The site on this target, a NifU family SUF system FeS assembly protein from Gemella, mixes exposed hydrophobic side chains with lysines and other polar groups across several helices and loops. A binder must cover the greasy patches while leaving nearby charges paired or in water. The binder here is a nanobody, and residues are numbered sequentially along each chain, without an antibody scheme.

Target sequence: MSFSDLKDLYKQVILDHSKHPRNYGVIEDSYKLEMLNPSCGDKITVSMCIENNIITDIKFIGTGCSISLASASMLTEELKGLSVEKANEKIKDFLNMIMGTEYDADNLEDSISLENISKLPARVKCATLAWKITEKILEENKNS

Starting nanobody: EVQLVESGGGLVQAGGSLRLSCVASGITSDLLFAAWYRQPPGNERDWVATIFIDETFYADSVKGRFTVSRDNAKNTLYLQMNSLEPEDTATYYCWDYFDNIWGQGTLVTVSS

This is the structural model for those sequences.
């Protein structure tokens, strides 16, 4: 795959996730948290089921810009079925990528398409909202 | 080869208007995700405006005065600048997200 083909793939991935969000909804009787991005009014709820240290289901719902919806959709696909430990590793690498710091690109899947968000400061909060919500859910569940 | 070429800069009086253009050739994304930046004399390059698909975003200093738009048929990104102020004086650059490339810049000078 050429560099040109890779960039076309990233474009298609972002557009597809923004228009066809995966795992859209709310899980009842789950670990859930809602956060608002006051800068742009994005509001995302992430809900997940954790059994035997495995994320067995994860969904998101909310309103927001195309990048916040695409990012949340990618998060739910990448974390579903992972152990809490592996999910935390992936969240850390994603957040580092967005902040423009060192990260392991092999640990990211469709979310790697957002690698240049670090150059768009107004969009950093949009891209990270769902991932920060999930980080907080996993942190609060860690001591249970 | 992938290129972005800005044009439309020049000298304008405070309160005036100017429209910048960025023509893209060889890019793979049709400027679908793109941005304008500016570099004031002696300062770092600052973000001005972004277009993502049909969504637009602006730095606080230019909200209500500047408008970013795209003409897909011409593969061109525009920045309409109204109510210009001397602090808007800068070299303006366009940037394409997917190719991660910059244009050469176009100078805007706003005189009082």
């Amino acid at each position: 795959m050429s560099f040109s083909d890779l960039k076309d793939l990233y474009k298609q991935v972002i557009l597809d996730h923004s228009k066809h969000p995966r795992n859209y909804g709310v899980i009842e009787d789950s670990y859930k948290l809602e956060m608002l991005n006051p800068s742009c009014g994005d509001k995302i709820t992430v809900s997940m089921c954790i059994e035997n240290n495995i994320i067995t289901d994860i969904k998101f719902i909310g309103t927001g810009c195309s990048i916040s919806l695409a990012s949340a959709s990618m998060l739910t696909e990448e974390l579903k079925g992972l152990s809490v430990e592996k999910a935390n590793e992936k969240i850390k690498d994603f957040l580092n990528m967005i902040m423009g710091t060192e990260y392991d690109a092999d640990n990211l899947e469709d979310s790697i398409s957002l690698e240049n968000i670090s150059k768009l400061p107004a969009r950093v909060k949009c891209a990270t909202l769902a991932w920060k919500i999930t980080e907080k859910i996993l942190e609060e569940n860690k001591n249970s | 080869e992938v290129q972005l070429v800005e044009s439309g800069g020049g000298l304008v009086q405070a309160g005036g208007s100017l429209r910048l253009s960025c023509v893209a050739s060889g890019i793979t994304s049709d400027l679908l995700f793109a941005a304008w930046y500016r570099q004031p004399p002696g300062n770092e390059r600052d973000w001005v405006a972004t277009i993502f698909i049909d969504e637009t975003f602006y730095a606080d200093s230019v909200k209500g005065r500047f408008t970013v738009s795209r003409d897909n048929a011409k593969n061109t990104l525009y920045l309409q600048m109204n109510s210009l102020e001397p602090e808007d004086t800068a070299t303006y650059y366009c940037w394409d997200y997917f190719d991660n490339i910059w244009g050469q810049g176009t100078l805007v000078t706003v005189s009082s």

All structures and binding outcomes described here are computed rather than measured. Each design makes one swap in the parent, the best nanobody up to that point, and replaces it only if predicted to bind better.

## Design 1: Asp99→Ser

Asp99 in CDR3 forms a salt bridge with target Lys7. The Asp99→Ser variant is expected to bind about as well as the parent. Serine only grazes Lys7, suggesting that the bridge adds little net stability.

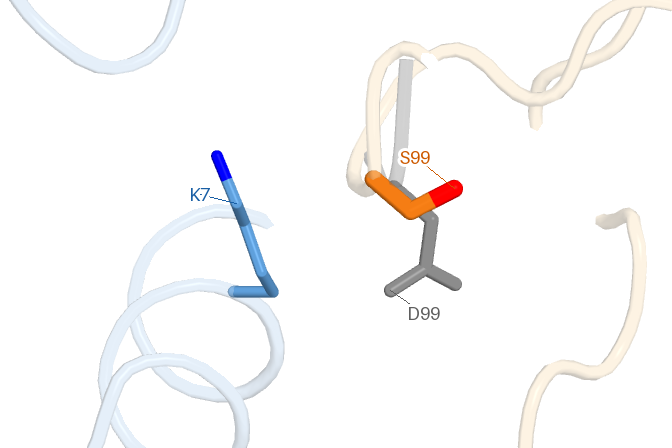
Asp99→Ser beside target Lys7, with the old side chain gray, the new one orange and the target blue. Each close-up shows one of several predicted models, with close polar atoms joined by dashes; only those that persist from model to model count as bonds in the text.

## Design 2: Tyr97→Gly

Tyr97 in CDR3 hydrogen-bonds to the target backbone at Ser113, Leu114 and Asn116, and lies against Leu114, Asn116 and Ile117. Tyr97→Gly is predicted to be detrimental to binding. No reliable bound arrangement emerges, probably because glycine supplies neither ring nor hydroxyl.

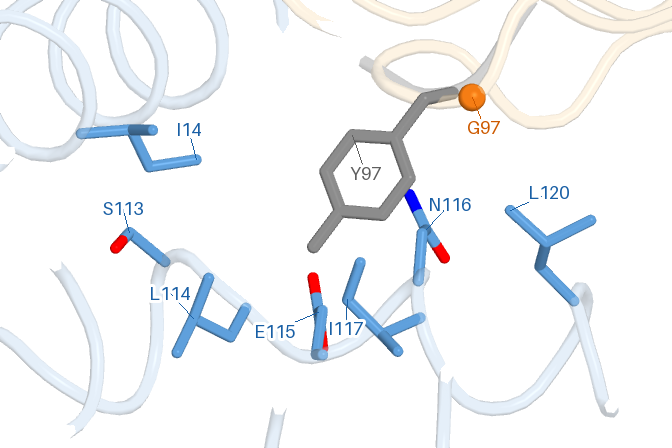
Tyr97→Gly beside the target stretch from Ser113 to Ile117.

## Design 3: Phe98→Glu

Phe98 in CDR3 rests against target Tyr10, Lys11 and Ile14. The model suggests that Phe98→Glu lowers affinity. The variant cannot be placed with confidence; a carboxylate presumably suits this largely nonpolar patch poorly, despite the lysine.

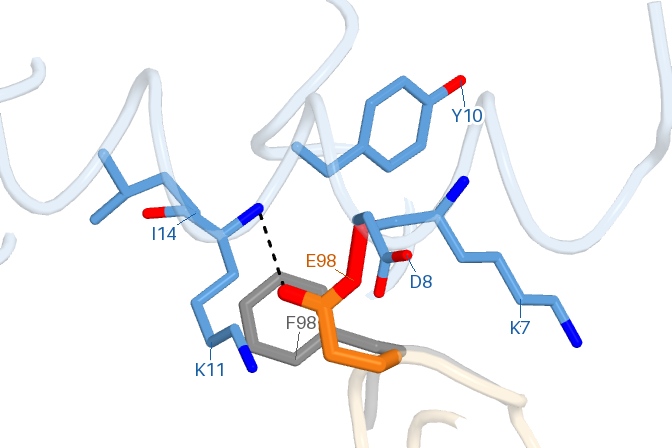
Phe98→Glu with target Tyr10, Lys11 and Ile14.

## Design 4: Asp99→Ala

Asp99→Ala removes the binder charge paired with target Lys7. The swap leaves predicted binding where it was. Alanine hydrogen-bonds to Lys7 through its backbone, and the charge again appears dispensable.

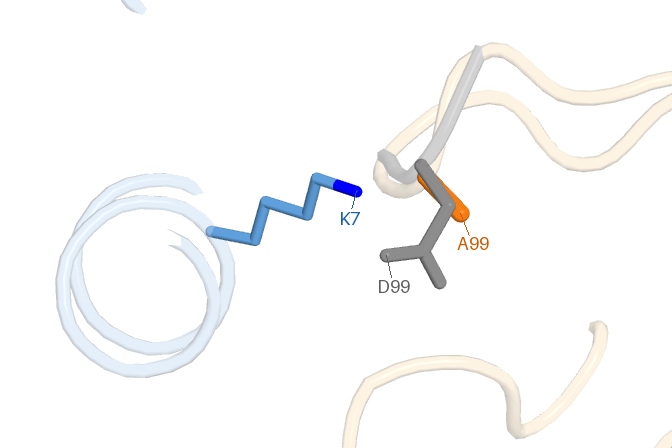
Asp99→Ala with target Lys7.

## Design 5: Asn100→Glu

Asn100 in CDR3 sits against target Lys119. The Asn100→Glu variant is predicted to bind less avidly than the parent. Although an acid might pair with the lysine, no dependable complex results, so contacts cannot explain the loss.

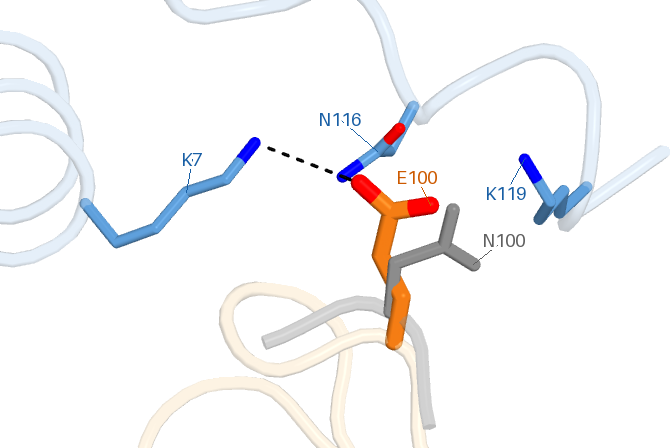
Asn100→Glu with target Lys7, Asn116 and Lys119.

## Design 6: Ser29→Arg

Ser29 in CDR1 makes only glancing contact with target Lys11. Ser29→Arg is predicted to be neutral for binding. Arginine forms a salt bridge with target Asp8 and leans on Lys11, while binder Thr28 loses contact with target Ser4. These changes may cancel.

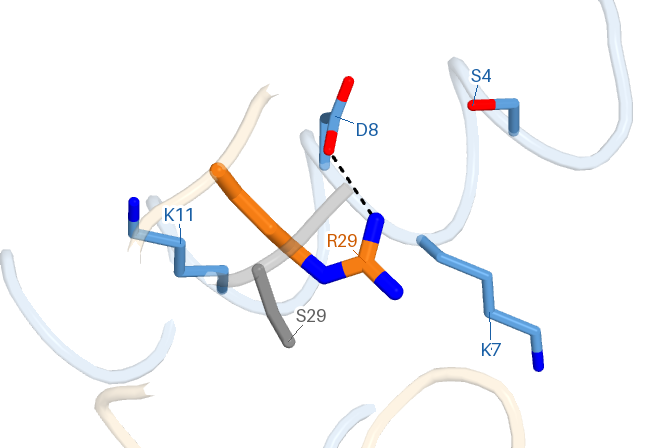
Ser29→Arg with target Ser4, Asp8 and Lys11.

## Design 7: Asn100→Gln

Asn100→Gln lengthens the binder amide next to target Lys119 by one carbon. The model suggests that affinity falls, and it finds no convincing binding mode. Because glutamine and glutamate both fare poorly, length is a likelier cause than charge.

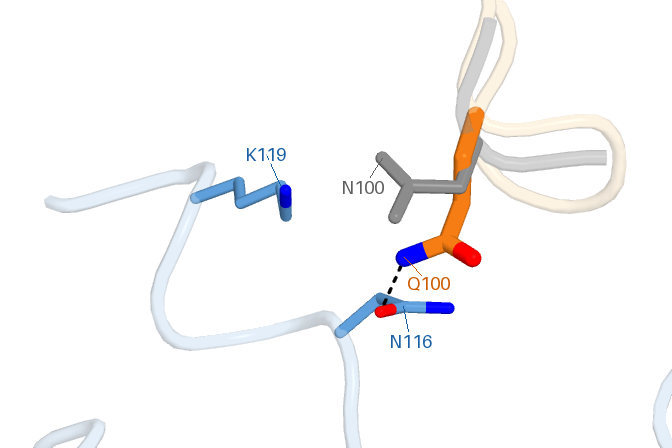
Asn100→Gln with target Asn116 and Lys119.

## Design 8: Phe98→Trp

Phe98→Trp enlarges the binder ring that meets target Tyr10, Lys11 and Ile14. In the parent, it shifts predicted binding unfavorably. The complex becomes uncertain, perhaps because the indole is too bulky for this spot.

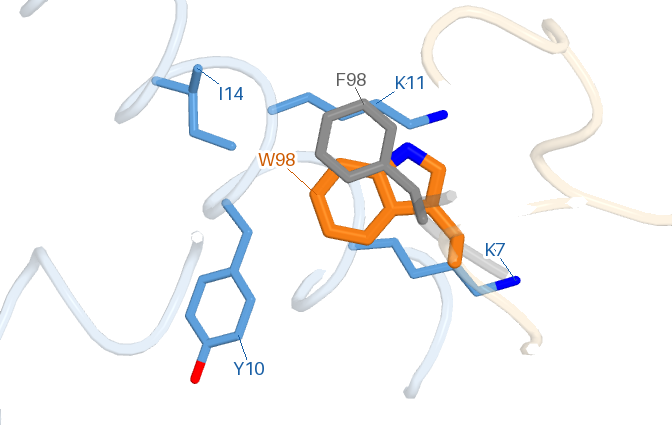
Phe98→Trp with target Tyr10, Lys11 and Ile14.

## Design 9: Phe98→Asn

Phe98→Asn offers the same target patch a small, neutral amide. The variant is expected to bind less avidly than the parent. It has no well-defined placement, consistent with a need for hydrophobic cover here.

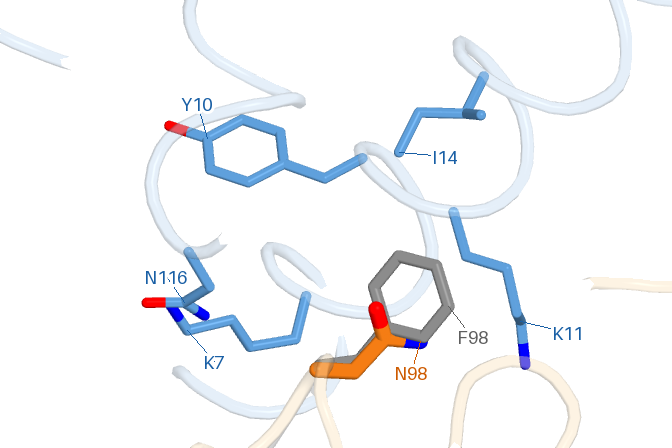
Phe98→Asn with target Tyr10, Lys11 and Ile14.

## Design 10: Phe98→Tyr

Phe98→Tyr adds just a hydroxyl to the ring facing target Tyr10, Lys11 and Ile14. The swap is predicted to be detrimental. No trustworthy structure shows why, but the hydroxyl may crowd the helix or be buried without a partner.

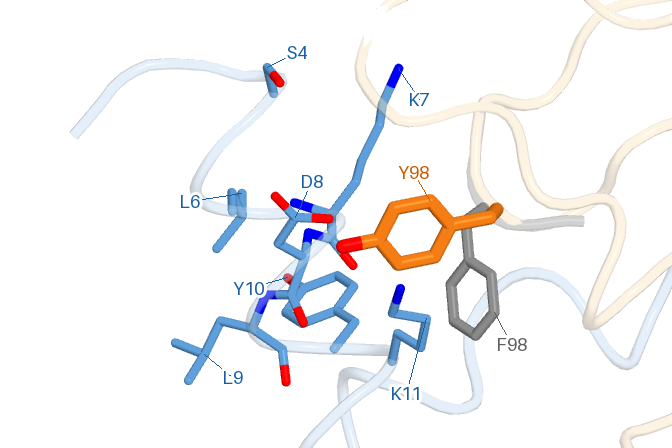
Phe98→Tyr laid onto the parent's pose, with target residues including Lys7, Tyr10 and Lys11.

## Design 11: Asp99→Tyr

Asp99→Tyr replaces the salt-bridge partner of target Lys7 with an aromatic residue. The model suggests that affinity rises, and this design becomes the parent. Tyrosine lies against target Phe3 and Lys7 and hydrogen-bonds to Ser4. Binder Phe33 also gains target Leu15, while binder Thr28 loses its packing against Ser4. The ring probably helps by covering surface that aspartate, serine and alanine cannot reach.

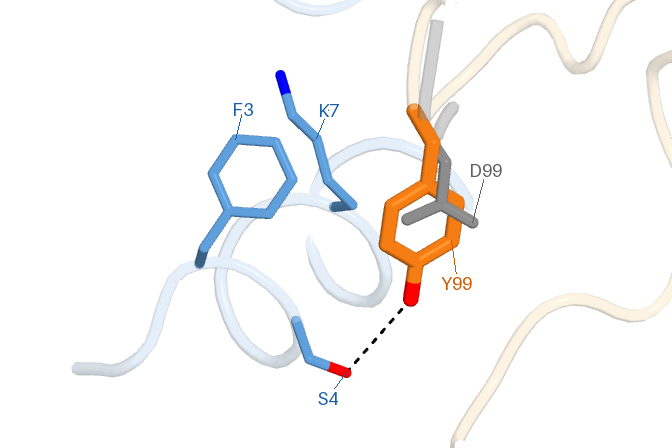
Asp99→Tyr with target Phe3, Ser4 and Lys7.

## Design 12: Ile53→Asp

Ile53 in CDR2 contacts target Leu15. Ile53→Asp shifts predicted binding favorably and is carried forward. Aspartate keeps that contact and adds a salt bridge to target Lys19. Binder Phe33 moves from target Ile14 and Leu15 to Ile67, Ile117 and Leu120, while binder Phe52 releases Ile117. The charge pair, the repacking or both may account for the gain.

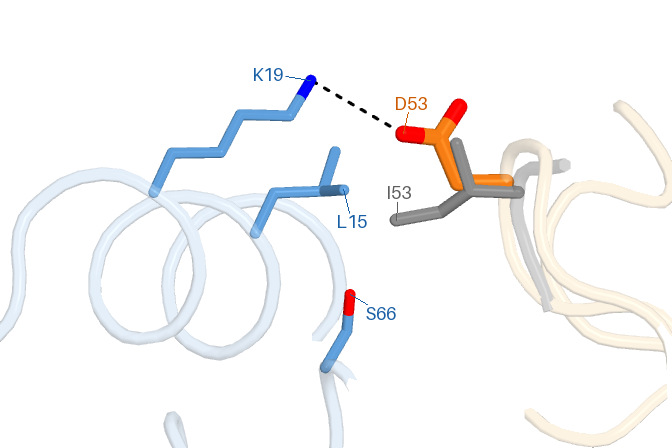
Ile53→Asp with target Leu15, Lys19 and Ser66.

## Design 13: Asn100→Ser

Binder Asn100 now touches target Asn116 and Lys119. The Asn100→Ser variant is predicted to bind about as well as the parent and is not kept. Serine scarcely reaches either residue, but the backbone of binder Thr28 hydrogen-bonds to target Lys11, and binder Tyr99 settles against target Ser4. Shortening this side chain seems easier to accommodate than lengthening it.

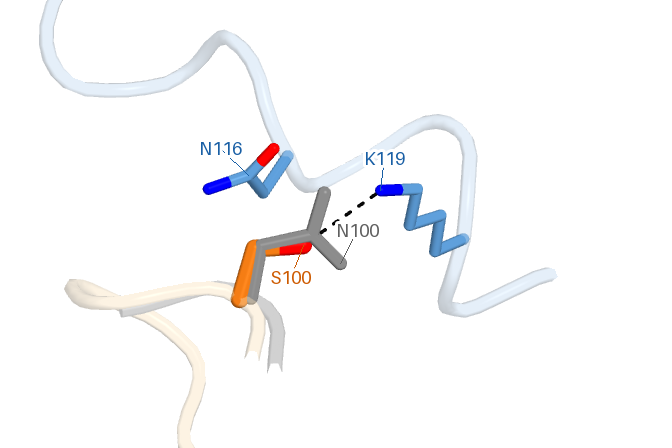
Asn100→Ser with target Asn116 and Lys119.

## Design 14: Tyr99→Gly

Binder Tyr99 covers target Phe3 and Lys7. Tyr99→Gly is predicted to be detrimental to binding. Glycine merely brushes both, and binder Tyr97 loses a hydrogen bond to the backbone of target Glu115, although binder Phe98 picks up Lys7. Lost ring packing, and possibly a looser loop, would explain the decline.

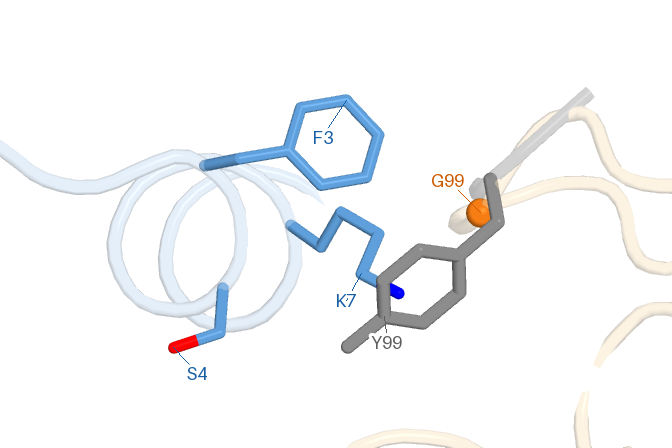
Tyr99→Gly with target Phe3, Ser4 and Lys7.

## Design 15: Thr50→Val

Thr50 in CDR2 is in marginal contact with target Leu120. The model suggests that Thr50→Val raises affinity, making it the new parent. Valine packs against Leu120, with no contact changes elsewhere. Exchanging a hydroxyl for a methyl likely gives the leucine a better nonpolar partner of nearly the same shape.

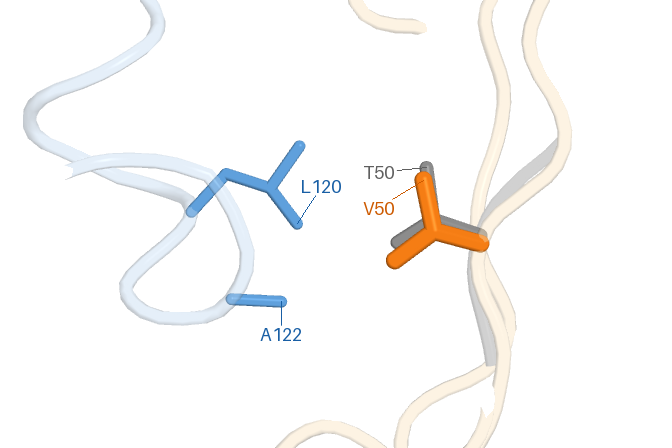
Thr50→Val with target Leu120 and Ala122.

## Design 16: Thr28→Ile

Thr28 in CDR1 now hydrogen-bonds to target Ser4 and rests on Asp8. Thr28→Ile shifts predicted binding unfavorably. Isoleucine makes no persistent target contact. Binder Phe33 returns from target Ile67, Ile117 and Leu120 to Ile14 and Leu15, and binder Phe52 regains Ile117. This polar edge of the site probably favors the hydroxyl, though the repacking may also contribute.

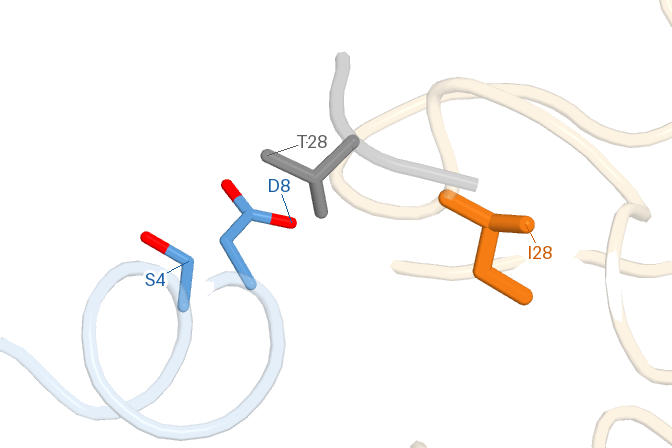
Thr28→Ile with target Ser4 and Asp8.

## The resulting nanobody

The best design is Thr50→Val + Ile53→Asp + Asp99→Tyr. It is predicted to bind far better than the starting nanobody, and its interface is modelled with confidence.

Final sequence: EVQLVESGGGLVQAGGSLRLSCVASGITSDLLFAAWYRQPPGNERDWVAVIFDDETFYADSVKGRFTVSRDNAKNTLYLQMNSLEPEDTATYYCWDYFYNIWGQGTLVTVSS

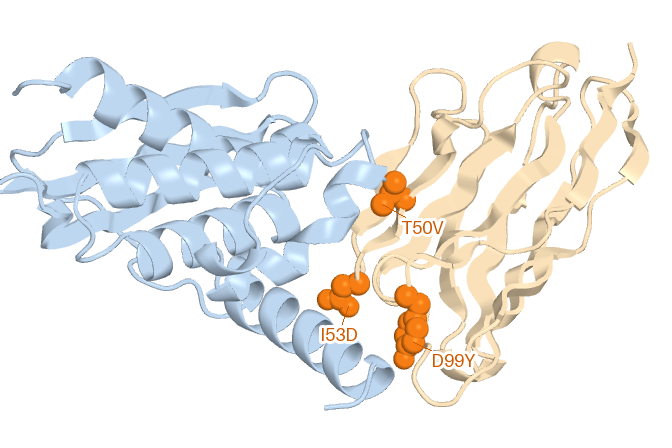
The whole final complex, with the target pale blue, the binder pale orange and the side chains of binder Val50, Asp53 and Tyr99 as orange spheres.

## What the target wants

The predictions favor an aromatic run in CDR3: Tyr97 along the target backbone from Ser113 to Asn116, Phe98 on target Tyr10, Lys11 and Ile14, and Tyr99 over target Phe3 and Lys7. They also favor nonpolar valine at binder position 50, which joins binder Phe33, Tyr37 and Trp95 around target Leu120. Binder Phe52, Glu55 and Phe57 cover the target region from Cys65 to Ile67, though no swap tests them.

Elsewhere, the predictions prefer polar threonine at binder position 28 and aspartate at 53 over isoleucine. The aspartate's bridge to target Lys19 is not among the final modelled contacts, so its role is uncertain. A salt bridge alone promises little, since adding one at binder position 29 or removing one at 99 leaves predicted binding about the same.

The changes to avoid in the binder, on these predictions, are stripping the ring from position 97 or 99, replacing Phe98 even with another aromatic residue, and lengthening Asn100 to glutamine or glutamate.